# Side-chain replacements in a minibinder for riboflavin synthase

The target is a bacterial riboflavin synthase: MFTGIIEEVGTVRAVARRGDVTRLEVAAALTLEGSDRGASVAVSGVCLTVIGRAPDGLAFEMGPETLARTALGALRPGAAVNLERPLRFGGSLGGHLVLGHVDGTGTVEAVTRVESTARVRIAFRDRGLAPLLIPQGSVAVDGVSLTVASLDEAAFEVMLIPHTLAVTTLGRLAAGRAVNIETDVIGKYVQRSLAVKGA

The starting design is an 86-residue minibinder: GDEEMLELVKELVKLQVKMWEEGLKNHEENLKEIPEEVKDVKKKLKKLKKLIKVSDKPKDKELIKKEYFKLSKTYKKLEKFVEENQ

A model of the two together, with the target as the first chain:
Amino acid sequence: MFTGIIEEVGTVRAVARRGDVTRLEVAAALTLEGSDRGASVAVSGVCLTVIGRAPDGLAFEMGPETLARTALGALRPGAAVNLERPLRFGGSLGGHLVLGHVDGTGTVEAVTRVESTARVRIAFRDRGLAPLLIPQGSVAVDGVSLTVASLDEAAFEVMLIPHTLAVTTLGRLAAGRAVNIETDVIGKYVQRSLAVKGA
Amino acid sequence: GDEEMLELVKELVKLQVKMWEEGLKNHEENLKEIPEEVKDVKKKLKKLKKLIKVSDKPKDKELIKKEYFKLSKTYKKLEKFVEENQ
Repeated sequence: MFTGIIEEVGTVRAVARRGDVTRLEVAAALTLEGSDRGASVAVSGVCLTVIGRAPDGLAFEMGPETLARTALGALRPGAAVNLERPLRFGGSLGGHLVLGHVDGTGTVEAVTRVESTARVRIAFRDRGLAPLLIPQGSVAVDGVSLTVASLDEAAFEVMLIPHTLAVTTLGRLAAGRAVNIETDVIGKYVQRSLAVKGA
Repeated sequence: GDEEMLELVKELVKLQVKMWEEGLKNHEENLKEIPEEVKDVKKKLKKLKKLIKVSDKPKDKELIKKEYFKLSKTYKKLEKFVEENQ
């Protein structure tokens, strides 16, 4: 489990198909500590298992579902990714409960600078995500815990403060960029209950 | 079923409540003046914790979700205050 408070921005070093899976190698520094083989790390909001370590990086495997359902399928060497280690109490606390299970992707439609902040409009790839968002509620975008500033059936907006712009990949967003979306887990149980039970 | 869903909602909300309580303590220790938002968060935390403790019917999950999202919005107002005054 994660919080959506990014610890560092990593750099993709390699993306290589290995049979039915794809190996992802990411340069990292802070995130190396405590991330042994078998540990979980959120990579732009996707919970991945560490399968290897280098002195300056981590290796992961991604299956076909991860590649198809998330923005990680488009990663190339040189791409930036947000890194977060699993939730630990007693450390820096903020954000909201983030599972690292991306619900779908969106496309950045617009980035508008508003003084030292940025307003970002993100269109849903699957409009079925819209009912899972709550205005003024929590959403994770590329693993970053944010507030839903506005919402309609096609898209939502977030406001990015200077800190978020400086210490996450979100400072690099531009129109056309794909992003991972994870909705608040409590909202999911409302949607899942209605779909399964008809209630 | 619905009974399983209630218990799952209770467990997830308890974890989030723990995160909010630890975050609130940190904000209180670092603020020079305690804003009204702190009192509001504390009130809503008490209400939500009591609701979780007494809830035992499937319909109670909707009330828990309602109070959860009210608290979530209130906590975000506190965080905005902290960002603007630190």

The site combines a target helix bearing Val185, Ile186, Tyr189 and Val190, loops that include Phe89, His96 and Leu97, and a polar patch of strand residues, Gln136, Ser138 and Thr147. The binder meets it with helices 1 and 3.

Every structure and binding outcome here is a prediction, with no measurement behind it. Each mutant is compared with the parent sequence, meaning the best design so far.

## Met19 to Ala

What happens when Met19, in binder helix 1, becomes Ala?

Prediction: The replacement is predicted to diminish binding greatly and is dropped. Met19 lies against the target's Thr3, Leu87, His96 and Leu97, whereas the mutant cannot be placed with confidence. A long, flexible side chain probably fills space among these loops that a methyl group cannot.

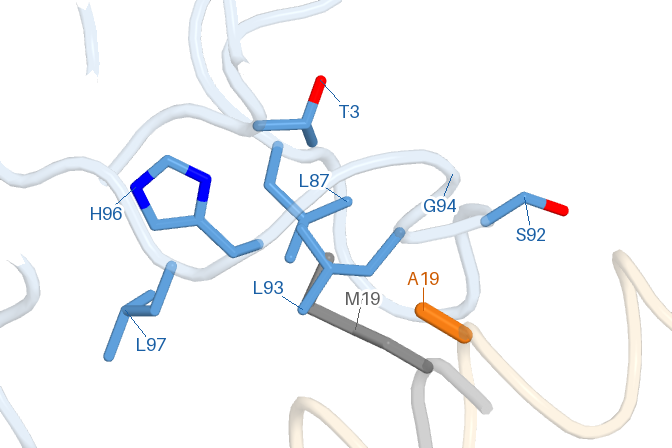
Met19 to Ala, with the old side chain gray, the new one orange and target residues blue, including Thr3, Leu87, His96 and Leu97. Each close-up shows one of several predicted models, with close polar atoms joined by dashes; the text follows the consensus of the predictions, so the two can differ.

## Leu12 to Val

How does Val compare with Leu at position 12 of binder helix 1?

Prediction: Val comes out behind in the prediction, so Leu stays. Leu12 nestles against the target's Val185, Ile186 and Tyr189. No reliable pose emerges for Val, which is also hydrophobic but may be too short to span this patch.

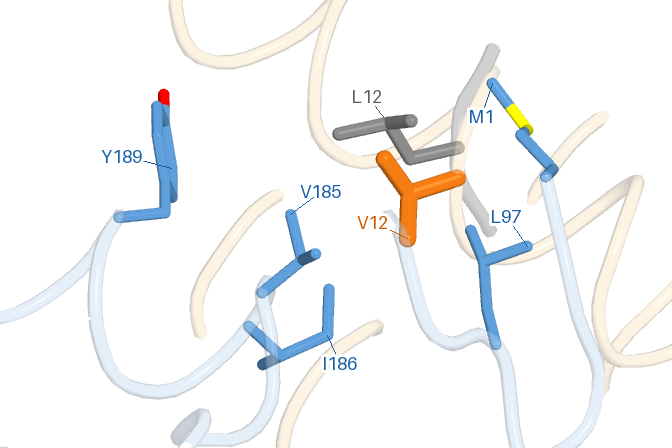
Leu12 to Val, near the target's Val185, Ile186 and Tyr189.

## Lys73 to Arg

Does it matter whether binder helix 3 has Lys or Arg at position 73?

Prediction: Predicted affinity is about the same, and the parent sequence stands. Both long, positive side chains rest on the target's Gln136. Elsewhere, binder Lys61 gains a hydrogen bond to target Ser193, and binder Glu62 and Phe69 meet target Leu194 and Gly187, respectively. Binder Lys65 loses touch with target Ile186, and these shifts bring no net advantage.

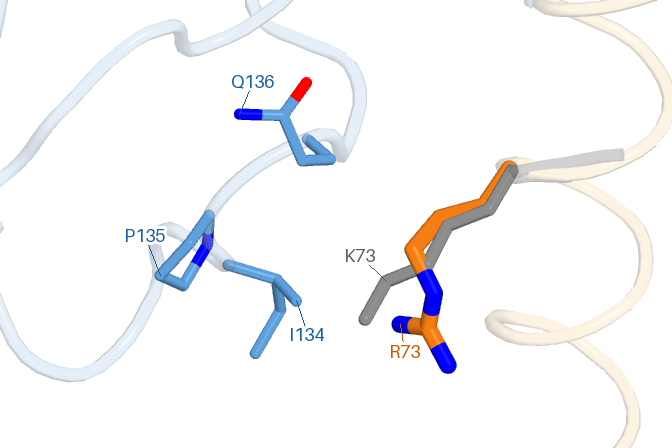
Lys73 to Arg, beside the target's Ile134, Pro135 and Gln136.

## Leu12 to Arg

What if the binder's Leu12 becomes Arg?

Prediction: This mutant is disfavored by the calculation and set aside. Leu's contacts with target Val185, Ile186 and Tyr189 give way to an uncertain binding arrangement. The likely difficulty is pulling a charged group out of water onto a largely nonpolar surface.

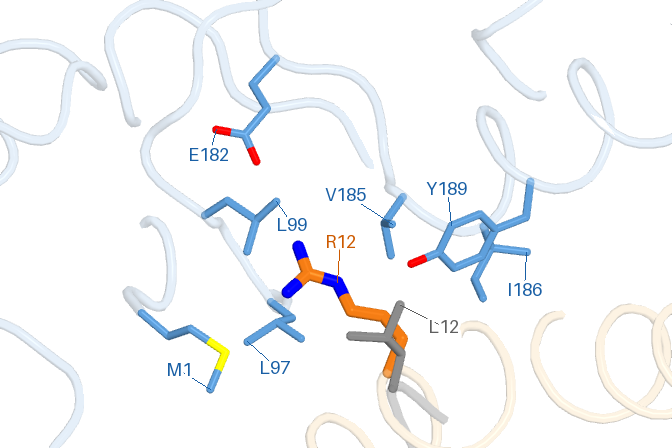
Leu12 to Arg, with target residues including Glu182, Val185, Ile186 and Tyr189.

## Lys18 to Glu

What follows from reversing a charge in binder helix 1, with Lys18 to Glu?

Prediction: Predicted affinity is lower, and Lys is retained. Lys18 leans on the target's Phe89, while the mutant has no dependable placement. An aromatic ring can accommodate both the hydrocarbon stem and the positive tip of Lys, and may be a poorer partner for a shorter, negative side chain.

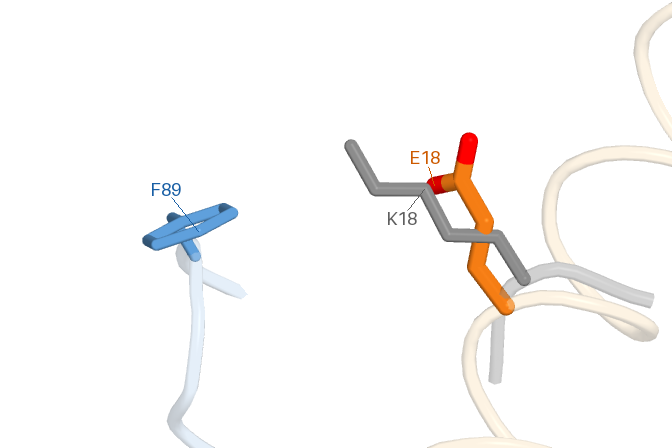
Lys18 to Glu, beside the target's Phe89.

## Lys73 to Asn

How does the binder fare with Asn in place of Lys73?

Prediction: Asn is predicted to diminish binding and is not kept. The model cannot settle on a pose for it. Since Lys and Arg both reach the target's Gln136 and perform alike, length or positive charge may matter here, though these mutants do not separate the two.

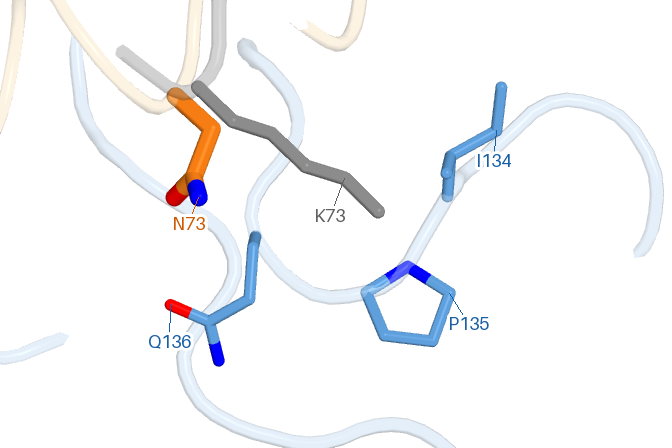
Lys73 to Asn, near the target's Ile134, Pro135 and Gln136.

## Leu12 to Phe

What does an aromatic ring do when Phe replaces the binder's Leu12?

Prediction: The mutant comes out far behind in the prediction, and Leu remains. Where Leu fits against target Val185, Ile186 and Tyr189, Phe yields no trustworthy pose, perhaps because its rigid ring is too bulky. Together with Val and Arg, it suggests that this patch selects for shape as well as hydrophobicity.

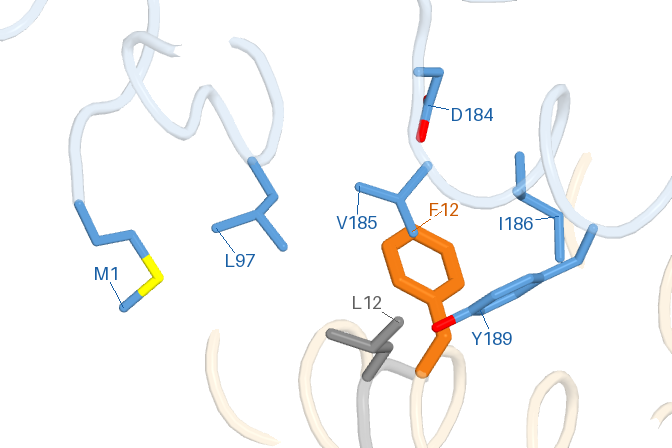
Leu12 to Phe, among target residues including Leu97, Val185, Ile186 and Tyr189.

## Glu22 to Lys

Suppose Glu22 in binder helix 1 becomes Lys: what would you expect?

Prediction: Lys is disfavored by the calculation, so Glu stays. Glu22 touches the target's Phe89 and hydrogen-bonds to the backbone of target Gly90. The mutant's pose is unresolved, but Lys cannot accept a hydrogen bond as a carboxylate does, which could explain the loss.

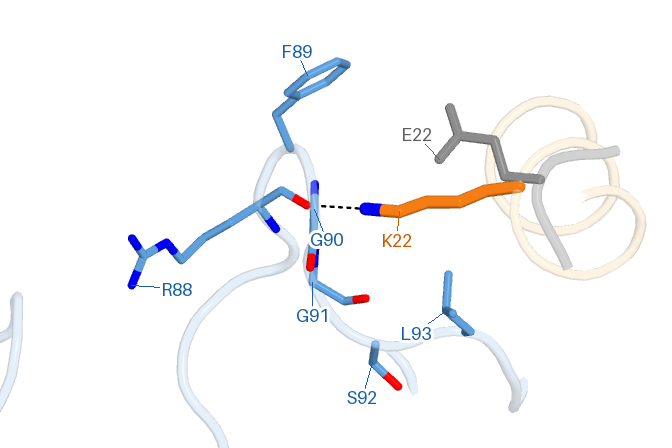
Glu22 to Lys, along the target stretch from Arg88 to Leu93.

## Tyr68 to Ile

What is the effect of exchanging Tyr68, in binder helix 3, for Ile?

Prediction: Predicted affinity is much lower, and the replacement is discarded. Tyr68 contacts the target's Asp184 and Ile186 and hydrogen-bonds to that aspartate. The mutant finds no convincing placement. Ile lacks both the ring and the hydroxyl, so lost packing and lost hydrogen bonding may each contribute.

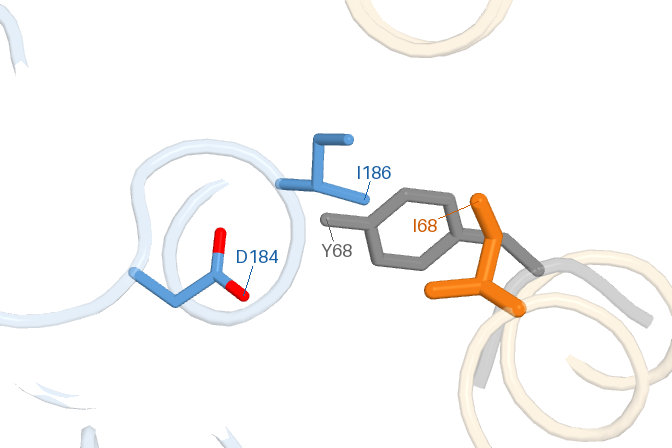
Tyr68 to Ile, beside the target's Asp184 and Ile186.

## Glu83 to Gln

What comes of turning Glu83, late in binder helix 3, into neutral Gln?

Prediction: The two come out roughly level in the prediction, and Glu is kept. Glu83 sits against the target's Ile161, which Gln only grazes. Neither the charge nor the closeness of this contact appears to count for much.

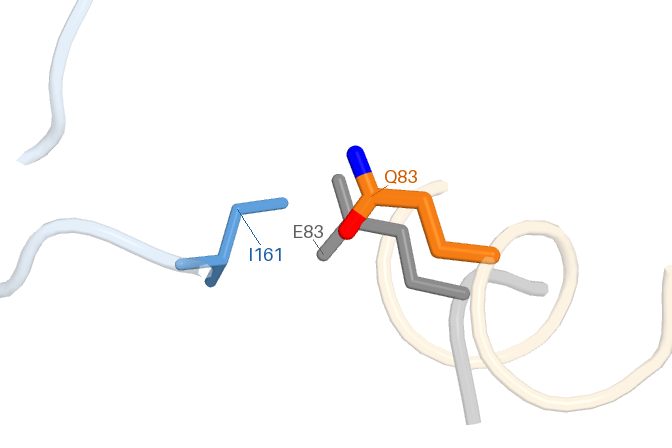
Glu83 to Gln, near the target's Ile161.

## Lys65 to Val

How does Val serve in place of Lys65 in binder helix 3?

Prediction: The replacement is predicted to boost binding, and this mutant becomes the parent sequence. Val touches the same target residues as Lys, Ile186 and Val190, plausibly suiting them better because it is compact and uncharged. Meanwhile, binder Lys61 gains a hydrogen bond to target Ser193, and binder Lys73 leaves target Gln136.

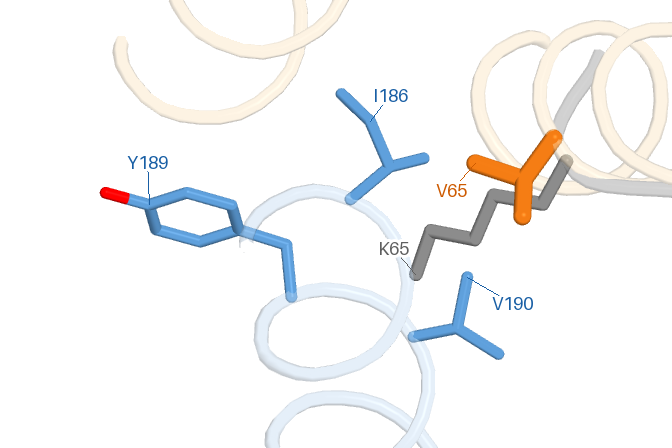
Lys65 to Val, with the target's Ile186, Tyr189 and Val190.

## Lys76 to Asn

With Val65 in place, what happens if Lys76 in the same binder helix becomes Asn?

Prediction: Asn is strongly favored by the calculation and joins Val65 in the parent sequence. Lys76 lies across the target's Gln136, Gly137, Ser138 and Thr147, hydrogen-bonding to Ser138 and Thr147. Asn keeps the Ser138 bond and still touches Thr147, but trades the Thr147 bond for one to the Gln136 backbone. A short amide that both donates and accepts hydrogen bonds may match these strands more precisely.

Elsewhere, binder Phe69 meets target Asp184 and binder Lys73 returns to target Gln136. Binder Leu15 loses contact with target Leu97, and binder Lys61 loses its bond to target Ser193.

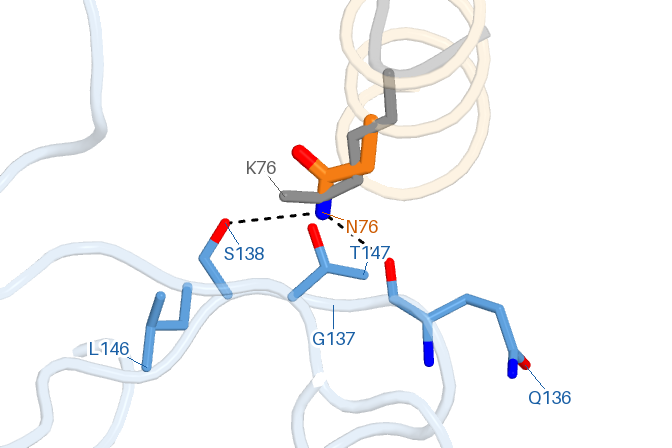
Lys76 to Asn, with target residues including Gln136, Gly137, Ser138 and Thr147.

## Gln16 to Leu

What if Gln16 in binder helix 1 is replaced by the similarly sized Leu?

Prediction: Predicted affinity is far lower, so Gln stays. Gln16 rests against the target's His96 and hydrogen-bonds to the backbone of target Leu97. The mutant's position on the target is uncertain. A Leu side chain cannot make that bond and may leave a backbone group without a partner.

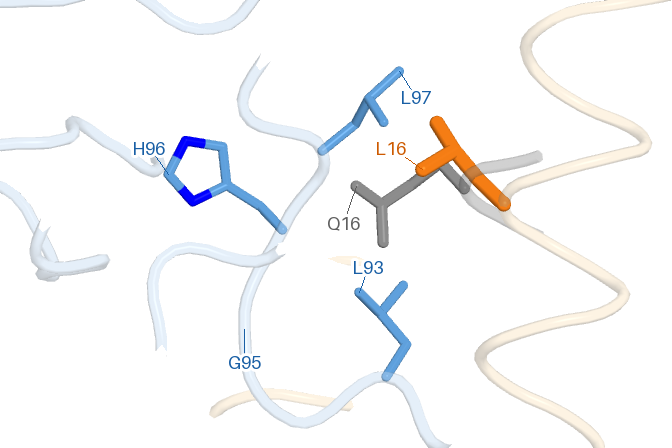
Gln16 to Leu, near the target's Leu93, Gly95, His96 and Leu97.

## Lys66 to Tyr

How does the design respond to Tyr in place of Lys66 in binder helix 3?

Prediction: Computed binding is essentially unchanged, and Lys is retained. Neither side chain holds a lasting contact with the target, which probably explains the tolerance. Binder Met5 picks up a contact with target Arg192, without evident benefit.

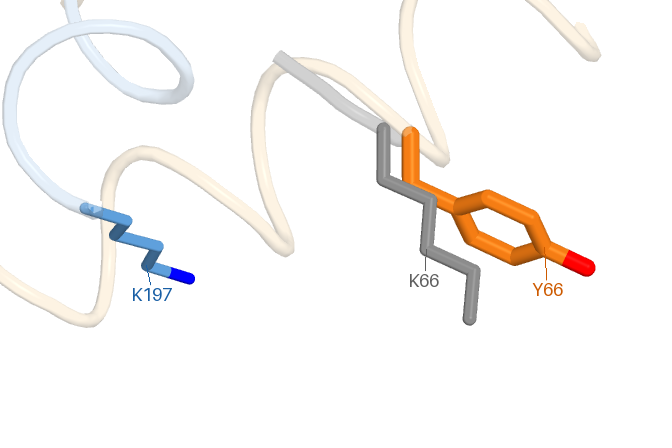
Lys66 to Tyr, shown with the target's Lys197.

## Leu8 to Glu

What results when Leu8 in binder helix 1 becomes Glu?

Prediction: Glu comes out ahead in the prediction and enters the parent sequence. Leu8 only brushes the target's Tyr189, whereas Glu both lies against it and hydrogen-bonds to it, presumably making use of the tyrosine hydroxyl. Binder Leu15 also regains target Leu97, and binder Asn26 now touches and hydrogen-bonds to target Ser92, so the benefit may not be wholly local.

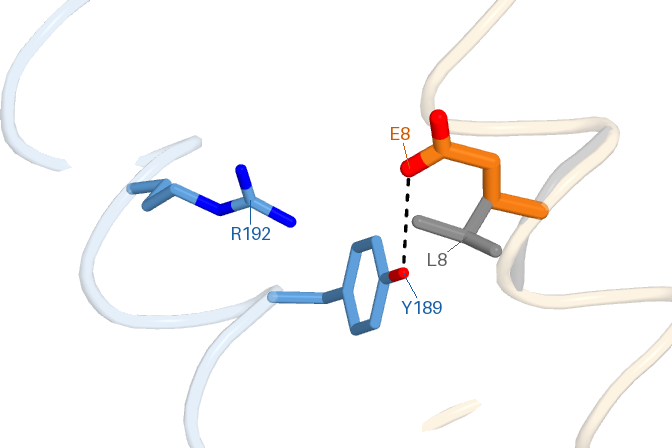
Leu8 to Glu, beside the target's Tyr189 and Arg192.

## What this target wants from a binder

The best design overall carries Lys65 to Val, Lys76 to Asn and Leu8 to Glu: GDEEMLEEVKELVKLQVKMWEEGLKNHEENLKEIPEEVKDVKKKLKKLKKLIKVSDKPKDKELIVKEYFKLSKTYNKLEKFVEENQ

It comes out far ahead of the starting design in the prediction, and its interface is modelled with confidence.

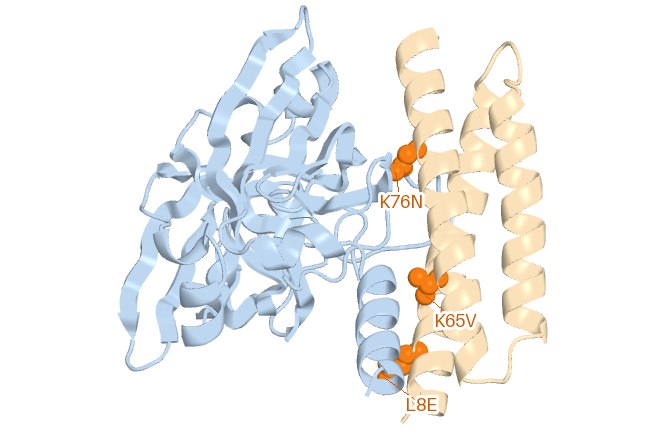
The whole final complex, with the target pale blue, the binder pale orange and the replaced side chains Glu8, Val65 and Asn76 as orange spheres.

Against the target's hydrophobic helix, the predictions favor aliphatic binder residues of suitable size: Leu at 12 and Val at 65. Toward the target loops, they favor a long Met at 19 and Lys at 18, beside the target's Phe89.

Where the target offers polar groups, they favor hydrogen-bonding partners: binder Glu8 for target Tyr189, binder Gln16 for the target Leu97 backbone, binder Tyr68 for target Asp184, and binder Asn76 for the target's Ser138 and Gln136 backbone. Binder Glu22 is preferred to Lys, although the final model retains only its contact with target Phe89. Binder position 73 accepts Lys or Arg, and positions 66 and 83 tolerate the replacements tried.

The predictions weigh most heavily against Ala at binder position 19, Phe at 12, Leu at 16 and Ile at 68. They also advise against Val or Arg at 12, Asn at 73, and reversing the charge at 18 or 22.